Our target was a Knr4/Smi1-like domain-containing protein from Hypericibacter. The site on it combined strand edges and loops, with acidic side chains and exposed backbone around a nonpolar patch.

The target sequence, possibly one domain of the protein: MSLKDFETAMRLIEENEDQADFVGPRDAALVDKAEKALGIKFPPSYRQFLLRLGAGSFGALEIYGVIDDEWEGSSVPDAVWYTLSERDEYDLPKHLLVIAAAGDGPLYCLKLGQEKEPPVIFYSPGLEEEEQDSEIAAADFGAFLLEGVRDELDA

We started from this helical minibinder of 67 residues: SDIEEFYERQMKRWVRVNIEKLYEKYRAGYSEEDFARLFKRNIPHPRFLDQIGDIAMEEIREYERRR

This is the structural model for those sequences.
């Protein structure tokens, strides 16, 4: 499911390269280092995104990912730097991985757990845990990416 | 480097996506220093702080000209 949607999104991105600006494929060793730095395991579909595209944008859609290992001196769209910064400044729970920003405050996060392909949820920095509206934004990363790419192509 | 060029392109994209909000702050009297403080969360590395400030002011002036 998530990997199938990811591959569909990849085809659409490849067909519309004029809207794409990604850092490009990342080495598996760098991706493994990112997992260790975050203390998490990347879902298979998100790992494929990192291995093939890294991080970047498609039109106005920006997906945070892995760029290099300079995580204390980085910026958007670096997911490792962003997630670590949110943990430090806003007590972001360690089972959340920030993959995008909604543009009006909330973040899109993979809610890591026991699922092979976990959902993408909204998270509002600075709100207490009981104040969070953890509504599901997408069933998994593959769906999130595909929906985002389709929205850009239909805009 | 390729990575530095990638970050520069992403900074330009970010400014363009947010140009209306940035223009409102510019009209409210934000200086380049005020914008640098605003951007600090997104670009902690010293070499990028001057770049996003310059990029933002260039894009704001272009946006104003088009209006």
């Amino acid at each position: 499911m998530s990997l199938k949607d990811f591959e569909t999104a990849m085809r659409l991105i490849e067909e519309n390269e004029d809207q794409a600006d990604f850092v490009g494929p990342r080495d598996a060793a760098l991706v493994d280092k990112a997992e260790k730095a975050l203390g998490i395991k990347f879902p298979p579909s998100y790992r494929q995104f990192l291995l093939r595209l890294g991080a970047g944008s498609f039109g106005a859609l920006e997906i945070y990912g892995v760029i290099d290992d300079e995580w204390e001196g980085s910026s958007v769209p670096d997911a490792v730097w962003y997630t670590l910064s949110e943990r430090d400044e806003y007590d972001l729970p360690k089972h959340l991985l920030v993959i995008a920003a909604a543009g009006d405050g909330p973040l899109y996060c993979l809610k890591l757990g026991q699922e092979k392909e976990p959902p993408v949820i909204f998270y509002s920095p600075g709100l207490e845990e009981e104040e969070q509206d953890s509504e599901i934004a997408a069933a998994d990363f593959g769906a999130f990416l595909l929906e985002g790419v389709r929205d850009e192509l239909d805009a | 480097s390729d990575i530095e060029e990638f970050y520069e392109r992403q900074m330009k994209r970010w400014v363009r996506v947010n140009i209306e909000k940035l223009y409102e702050k510019y009209r409210a009297g934000y200086s380049e220093e005020d914008f640098a403080r605003l951007f600090k969360r997104n670009i902690p590395h010293p070499r990028f702080l001057d770049q996003i400030g310059d990029i933002a002011m260039e894009e704001i002036r272009e946006y104003e000209r088009r209006r």

Every structure and every change in binding here was computed by a model, and none was measured. Each variant was built on the best design so far, the template, and compared with it.

## Variant 1: R9Q

We began with R9Q, in the binder's first helix, and predicted affinity fell. Arg9 had rested against the target's Asp21 and formed a salt bridge with it. Glutamine is polar but neutral, so the missing charge was a likely cause, although the model could not place this variant reliably.

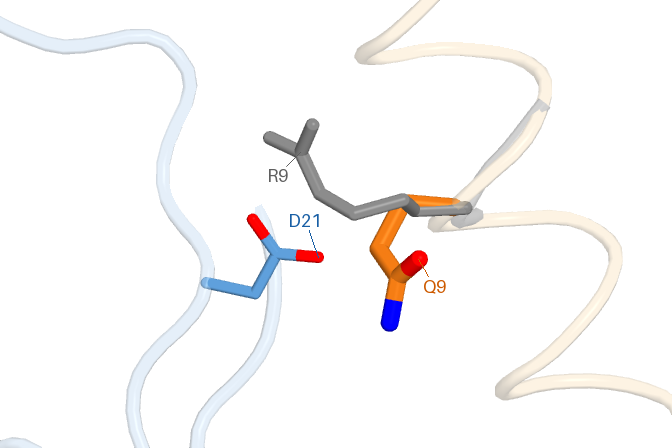
R9Q beside Asp21, with the old side chain in gray, the new one in orange and the target in blue. Each close-up shows one of several predicted models, with close polar atoms joined by dashes; the text goes by what most predictions agree on, which may be fewer bonds.

## Variant 2: R9Y

With R9Y, predicted affinity fell sharply. Tyrosine also gave up the salt bridge to the target's Asp21, and its stiff ring may have been harder to accommodate than glutamine. No trustworthy pose emerged to check that.

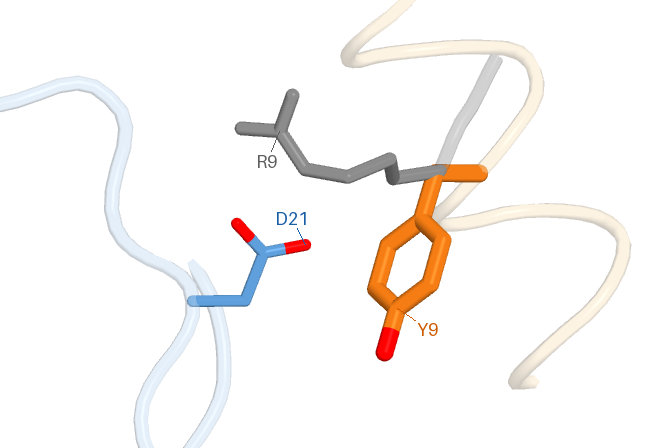
R9Y and the target's Asp21.

## Variant 3: R9D+R13K+K21R

Three mutations along the first helix, R9D+R13K+K21R, brought a large fall in predicted affinity. In the template, Arg13 lay against the target's Ser57, paired with Glu62 and hydrogen-bonded to the Ala60 backbone, while Lys21 had no stable partner. An aspartate facing the target's Asp21 could have been repelled, but the pose was uncertain and the three effects could not be separated.

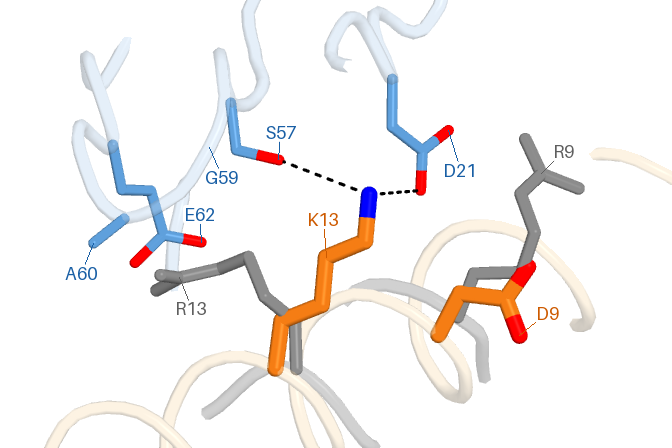
R9D and R13K with the target's Asp21, Ser57, Gly59, Ala60 and Glu62.

## Variant 4: K21F

K21F left predicted affinity essentially unchanged. Neither lysine nor phenylalanine held a consistent contact from this spot on the first helix. Elsewhere, the binder's Ile3 settled against the target's Asp68, to no evident benefit, and we kept the starting template.

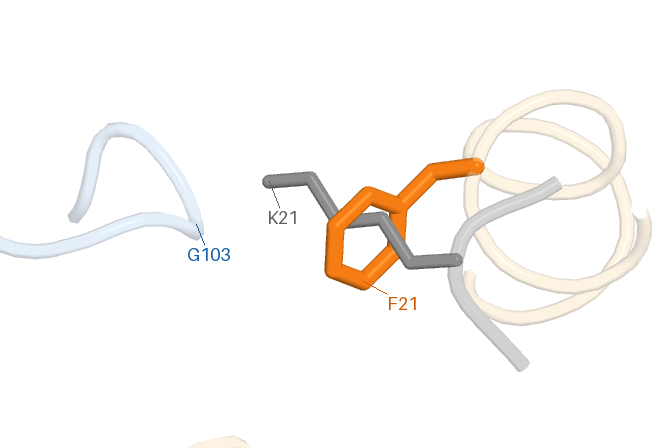
K21F near the target's Gly103.

## Variant 5: F6M+Y7Q+I43L

Predicted affinity fell for F6M+Y7Q+I43L. On the first helix, Phe6 had nestled among the target's Phe22, Val23, Gly56, Ile67 and Pro77, and Tyr7 had leaned on Ile67 and hydrogen-bonded to Ser74. Ile43, in a binder loop, had only grazed Ser75. Removing two aromatic rings plausibly cost packing, but no dependable pose was found, and this variant alone could not assign blame.

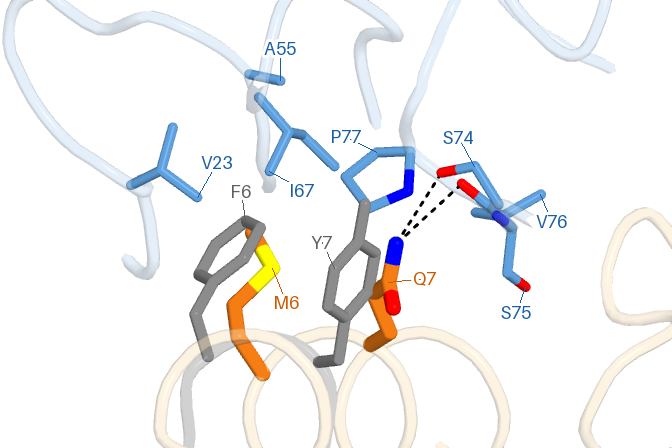
F6M and Y7Q amid target residues including Val23, Ile67, Ser74 and Pro77.

## Variant 6: F6M

F6M on its own also lowered predicted affinity, so this one mutation was enough to do harm. Methionine is hydrophobic too, but it is slender and flexible, and probably filled the target's nonpolar patch less well than a flat ring. Its placement remained uncertain.

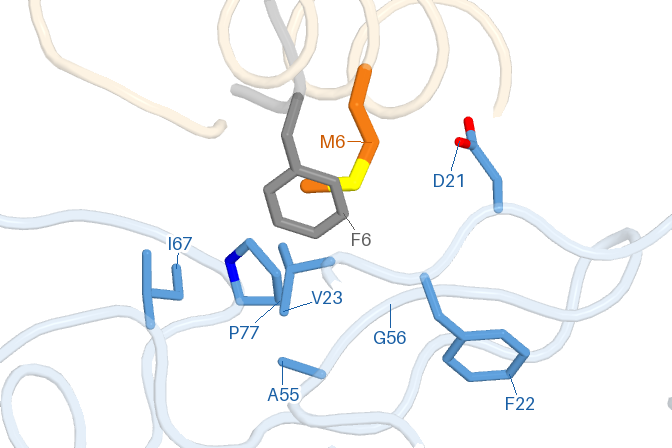
F6M with target residues including Phe22, Val23, Gly56, Ile67 and Pro77.

## Variant 7: Y7N

Next door, Y7N made little difference to predicted affinity. The shorter asparagine only brushed the target's Ile67 and lost the hydrogen bond to Ser74. The binder's Gln10 also dropped its bonds to Ser57 and the Asp21 backbone, and its Val17 left Ala60. The contacts did not explain why so much could go at so little cost. The template stayed as it was.

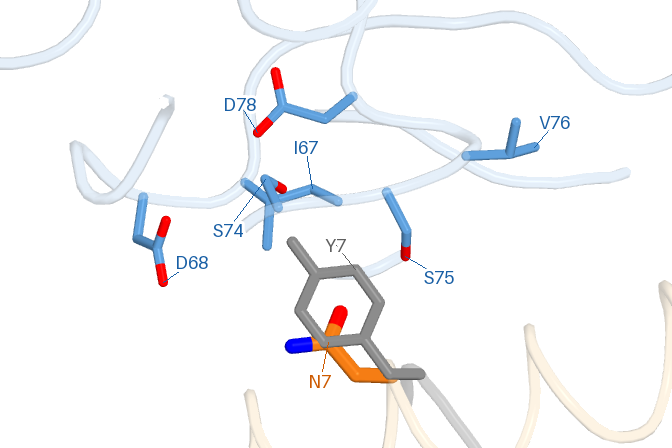
Y7N near the target's Ile67, Asp68 and Ser74.

## Variant 8: Q10I

Q10I, again on the first helix, reduced predicted affinity. Gln10 had hydrogen-bonded to the target's Ser57 and to both the side chain and backbone of Asp21, while touching Pro77. Isoleucine's side chain can make none of those bonds, which was the likely problem, though the model gave no firm pose.

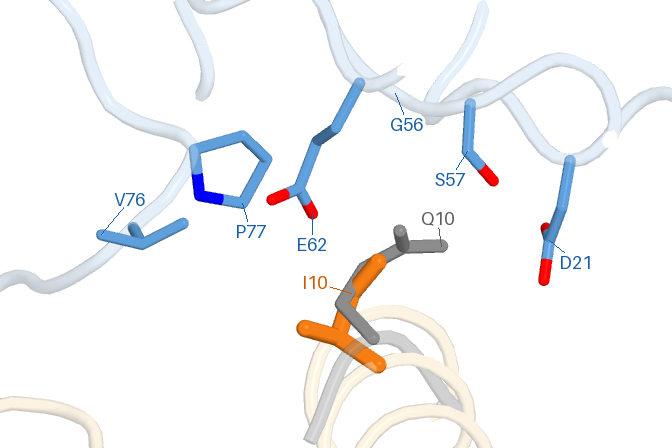
Q10I with target residues including Asp21, Ser57 and Pro77.

## Variant 9: Y7R+P44F+H45N

With Y7R+P44F+H45N, predicted affinity rose. Arg7 kept tyrosine's contacts with the target's Ile67 and Ser74 and added a salt bridge to Asp68. In the binder's loop, Phe44 only skimmed Ser75 and Trp81, whereas proline had sat against Trp81.

His45 had simply touched the target's Gly73. Asn45 lay against Gly73, Ser74 and Trp81, hydrogen-bonded to the backbones of Glu72 and Ser74, and bonded to Ser75 through its own backbone, as the binder's Ile43 now did too. The new polar contacts probably helped, but no single mutation could claim the gain. All three went into the template.

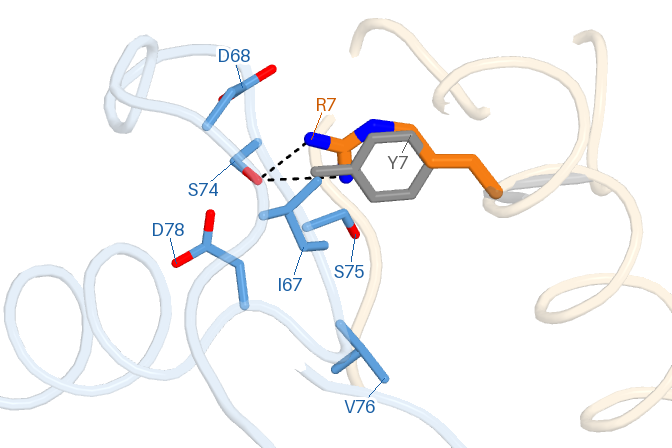
Y7R with target residues including Ile67, Asp68 and Ser74.

## Variant 10: F48W

Predicted affinity dropped with F48W, in the binder's third helix. Tryptophan lay against the target's Ser75 just as phenylalanine had. The binder's Arg13 gained contact with Ala60, but its Val17 lost that contact, and the hydrogen bonds from Gln10 to Ser57 and Ile43 to Ser75 disappeared. The larger ring may have nudged the binder out of register.

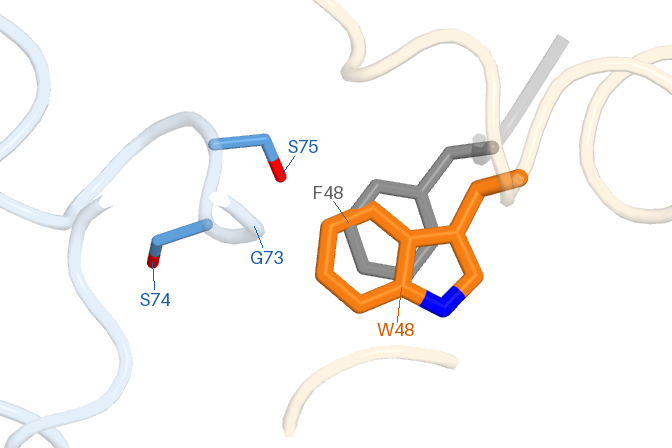
F48W beside the target's Gly73, Ser74 and Ser75.

## Variant 11: R13Q

R13Q raised predicted affinity. Arg13 had touched the target's Ser57, formed a salt bridge with Glu62 and hydrogen-bonded to the backbones of Gly59 and Ala60. Glutamine kept only the bond to Gly59, while the binder's Gln10 gained contact with Gly56. The lost contacts could hardly explain a gain; perhaps a smaller polar residue let the helix seat more closely. This became the template.

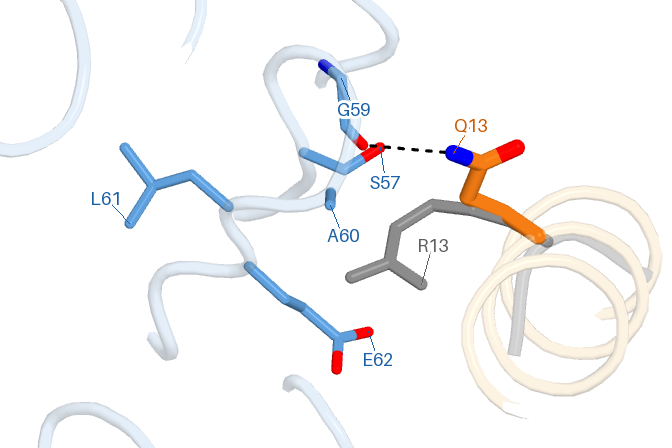
R13Q with target residues including Ser57, Gly59, Ala60 and Glu62.

## Variant 12: Q13F

At the same position, Q13F sent predicted affinity down. The ring lay across the target's Ser57, Ala60 and Glu62 but could not hydrogen-bond to Gly59, and the binder's Gln10 lost its hold on Gly56 and Ser57. Like the arginine result, this suggested that bulk here disturbed the neighboring contacts.

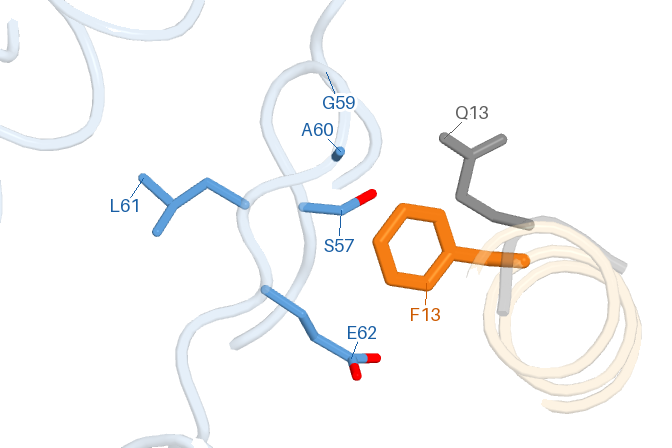
Q13F with target residues including Ser57, Gly59, Ala60 and Glu62.

## Variant 13: F48D

For F48D, predicted affinity fell. Aspartate traded the ring's packing on the target's Ser75 for a hydrogen bond, and the binder's Gln10 slipped off Gly56. Taken with the tryptophan result, this suggested that phenylalanine offered a suitable amount of nonpolar surface. A negative charge may also have suited this acidic target poorly.

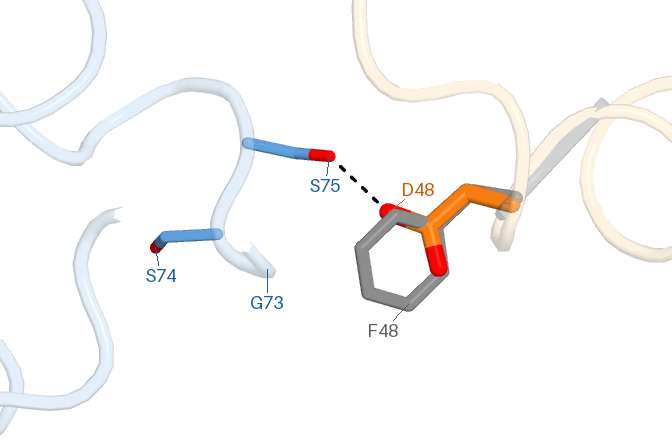
F48D beside the target's Gly73, Ser74 and Ser75.

## Variant 14: R9Y

R9Y came up again on the current template, and predicted affinity fell steeply. The salt bridge to the target's Asp21 was removed, and once more the model found no convincing pose. The improvements elsewhere had apparently not made Arg9 dispensable.

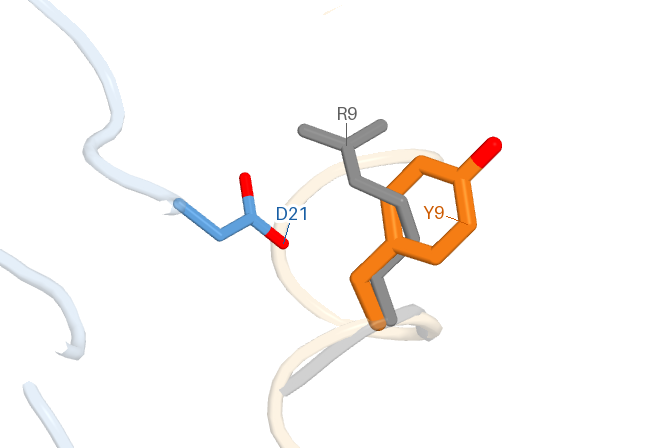
R9Y, laid onto the earlier design's pose, beside the target's Asp21.

## Variant 15: I43G

Predicted affinity rose with I43G, in the binder's loop. Isoleucine had made only glancing contact with the target's Ser75, Val76 and Trp81. Glycine hydrogen-bonded through its backbone to Ser75 and to the backbone of Val76, and the neighboring Phe44 came to rest on Val76. Shedding a branched side chain probably let the two loops approach more closely. We carried this mutation forward.

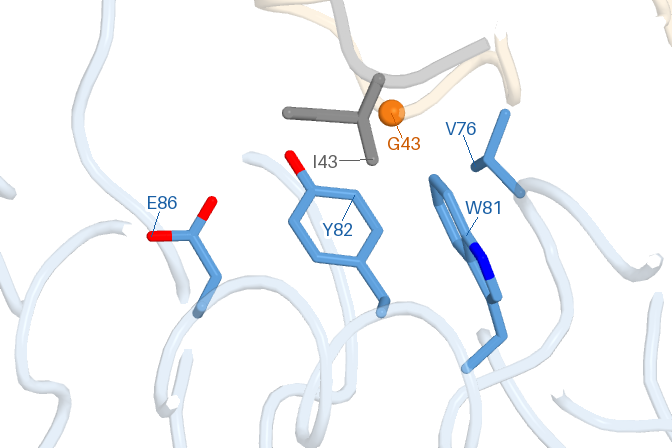
I43G with the target's Val76, Trp81, Tyr82 and Glu86.

## Variant 16: R9I

R9I produced a fall in predicted affinity. Isoleucine still touched the target's Asp21 but could not form the salt bridge. The binder's Gln10 lost a hydrogen bond to Asp21 as well, while Phe6 gained contact with Ala55. As with the other replacements for Arg9, the missing positive charge was the likeliest cause.

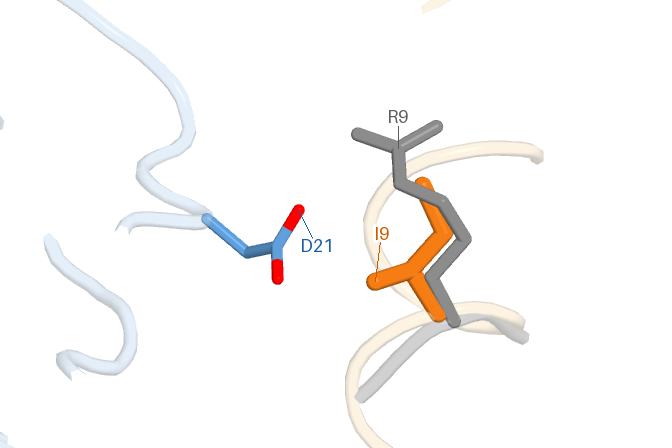
R9I and the target's Asp21.

## The best design and what the target wants

The best design was variant 15, carrying Y7R+R13Q+I43G+P44F+H45N. Its predicted affinity was far above that of the starting design, and its interface was modelled with confidence.

Its sequence: SDIEEFRERQMKQWVRVNIEKLYEKYRAGYSEEDFARLFKRNGFNPRFLDQIGDIAMEEIREYERRR

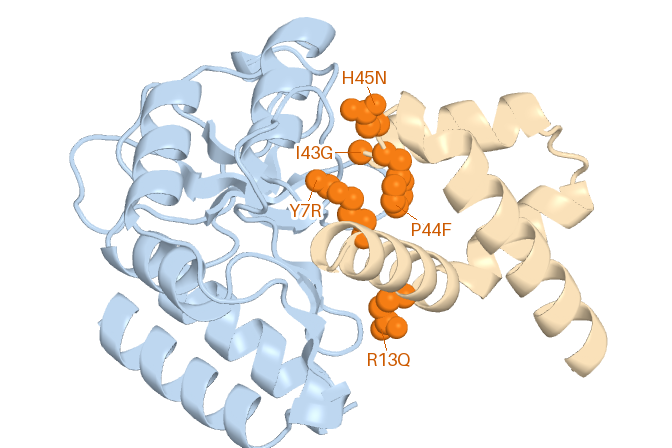
The final complex, with the target in pale blue, the binder in pale orange and side chains that differ from the start as orange spheres.

So what did the predictions favor? On the binder's first helix, they favored Phe6 in the target's nonpolar patch, Arg9 paired with Asp21, and Gln10 hydrogen-bonding to Asp21 and Ser57. At position 13, they preferred a modest polar side chain reaching the Gly59 backbone, even at the price of a salt bridge.

In the binder's loop, they favored glycine at 43, with its backbone against the target's Ser75 and Val76, and just beyond it Phe48 resting on Ser75. Arg7 by the target's Asp68, Phe44 on Val76 and Asn45 along the Glu72 to Ser75 stretch were supported only as a group. The final model also paired the binder's Lys21 with Asp104 and Arg41 with Glu86, though the value of those bridges was not established.

The predictions argued against removing the positive charge at binder position 9, swapping the ring at 6 for a flexible chain, making 10 hydrophobic, crowding 13 or 43, and putting a larger ring or an acid at 48.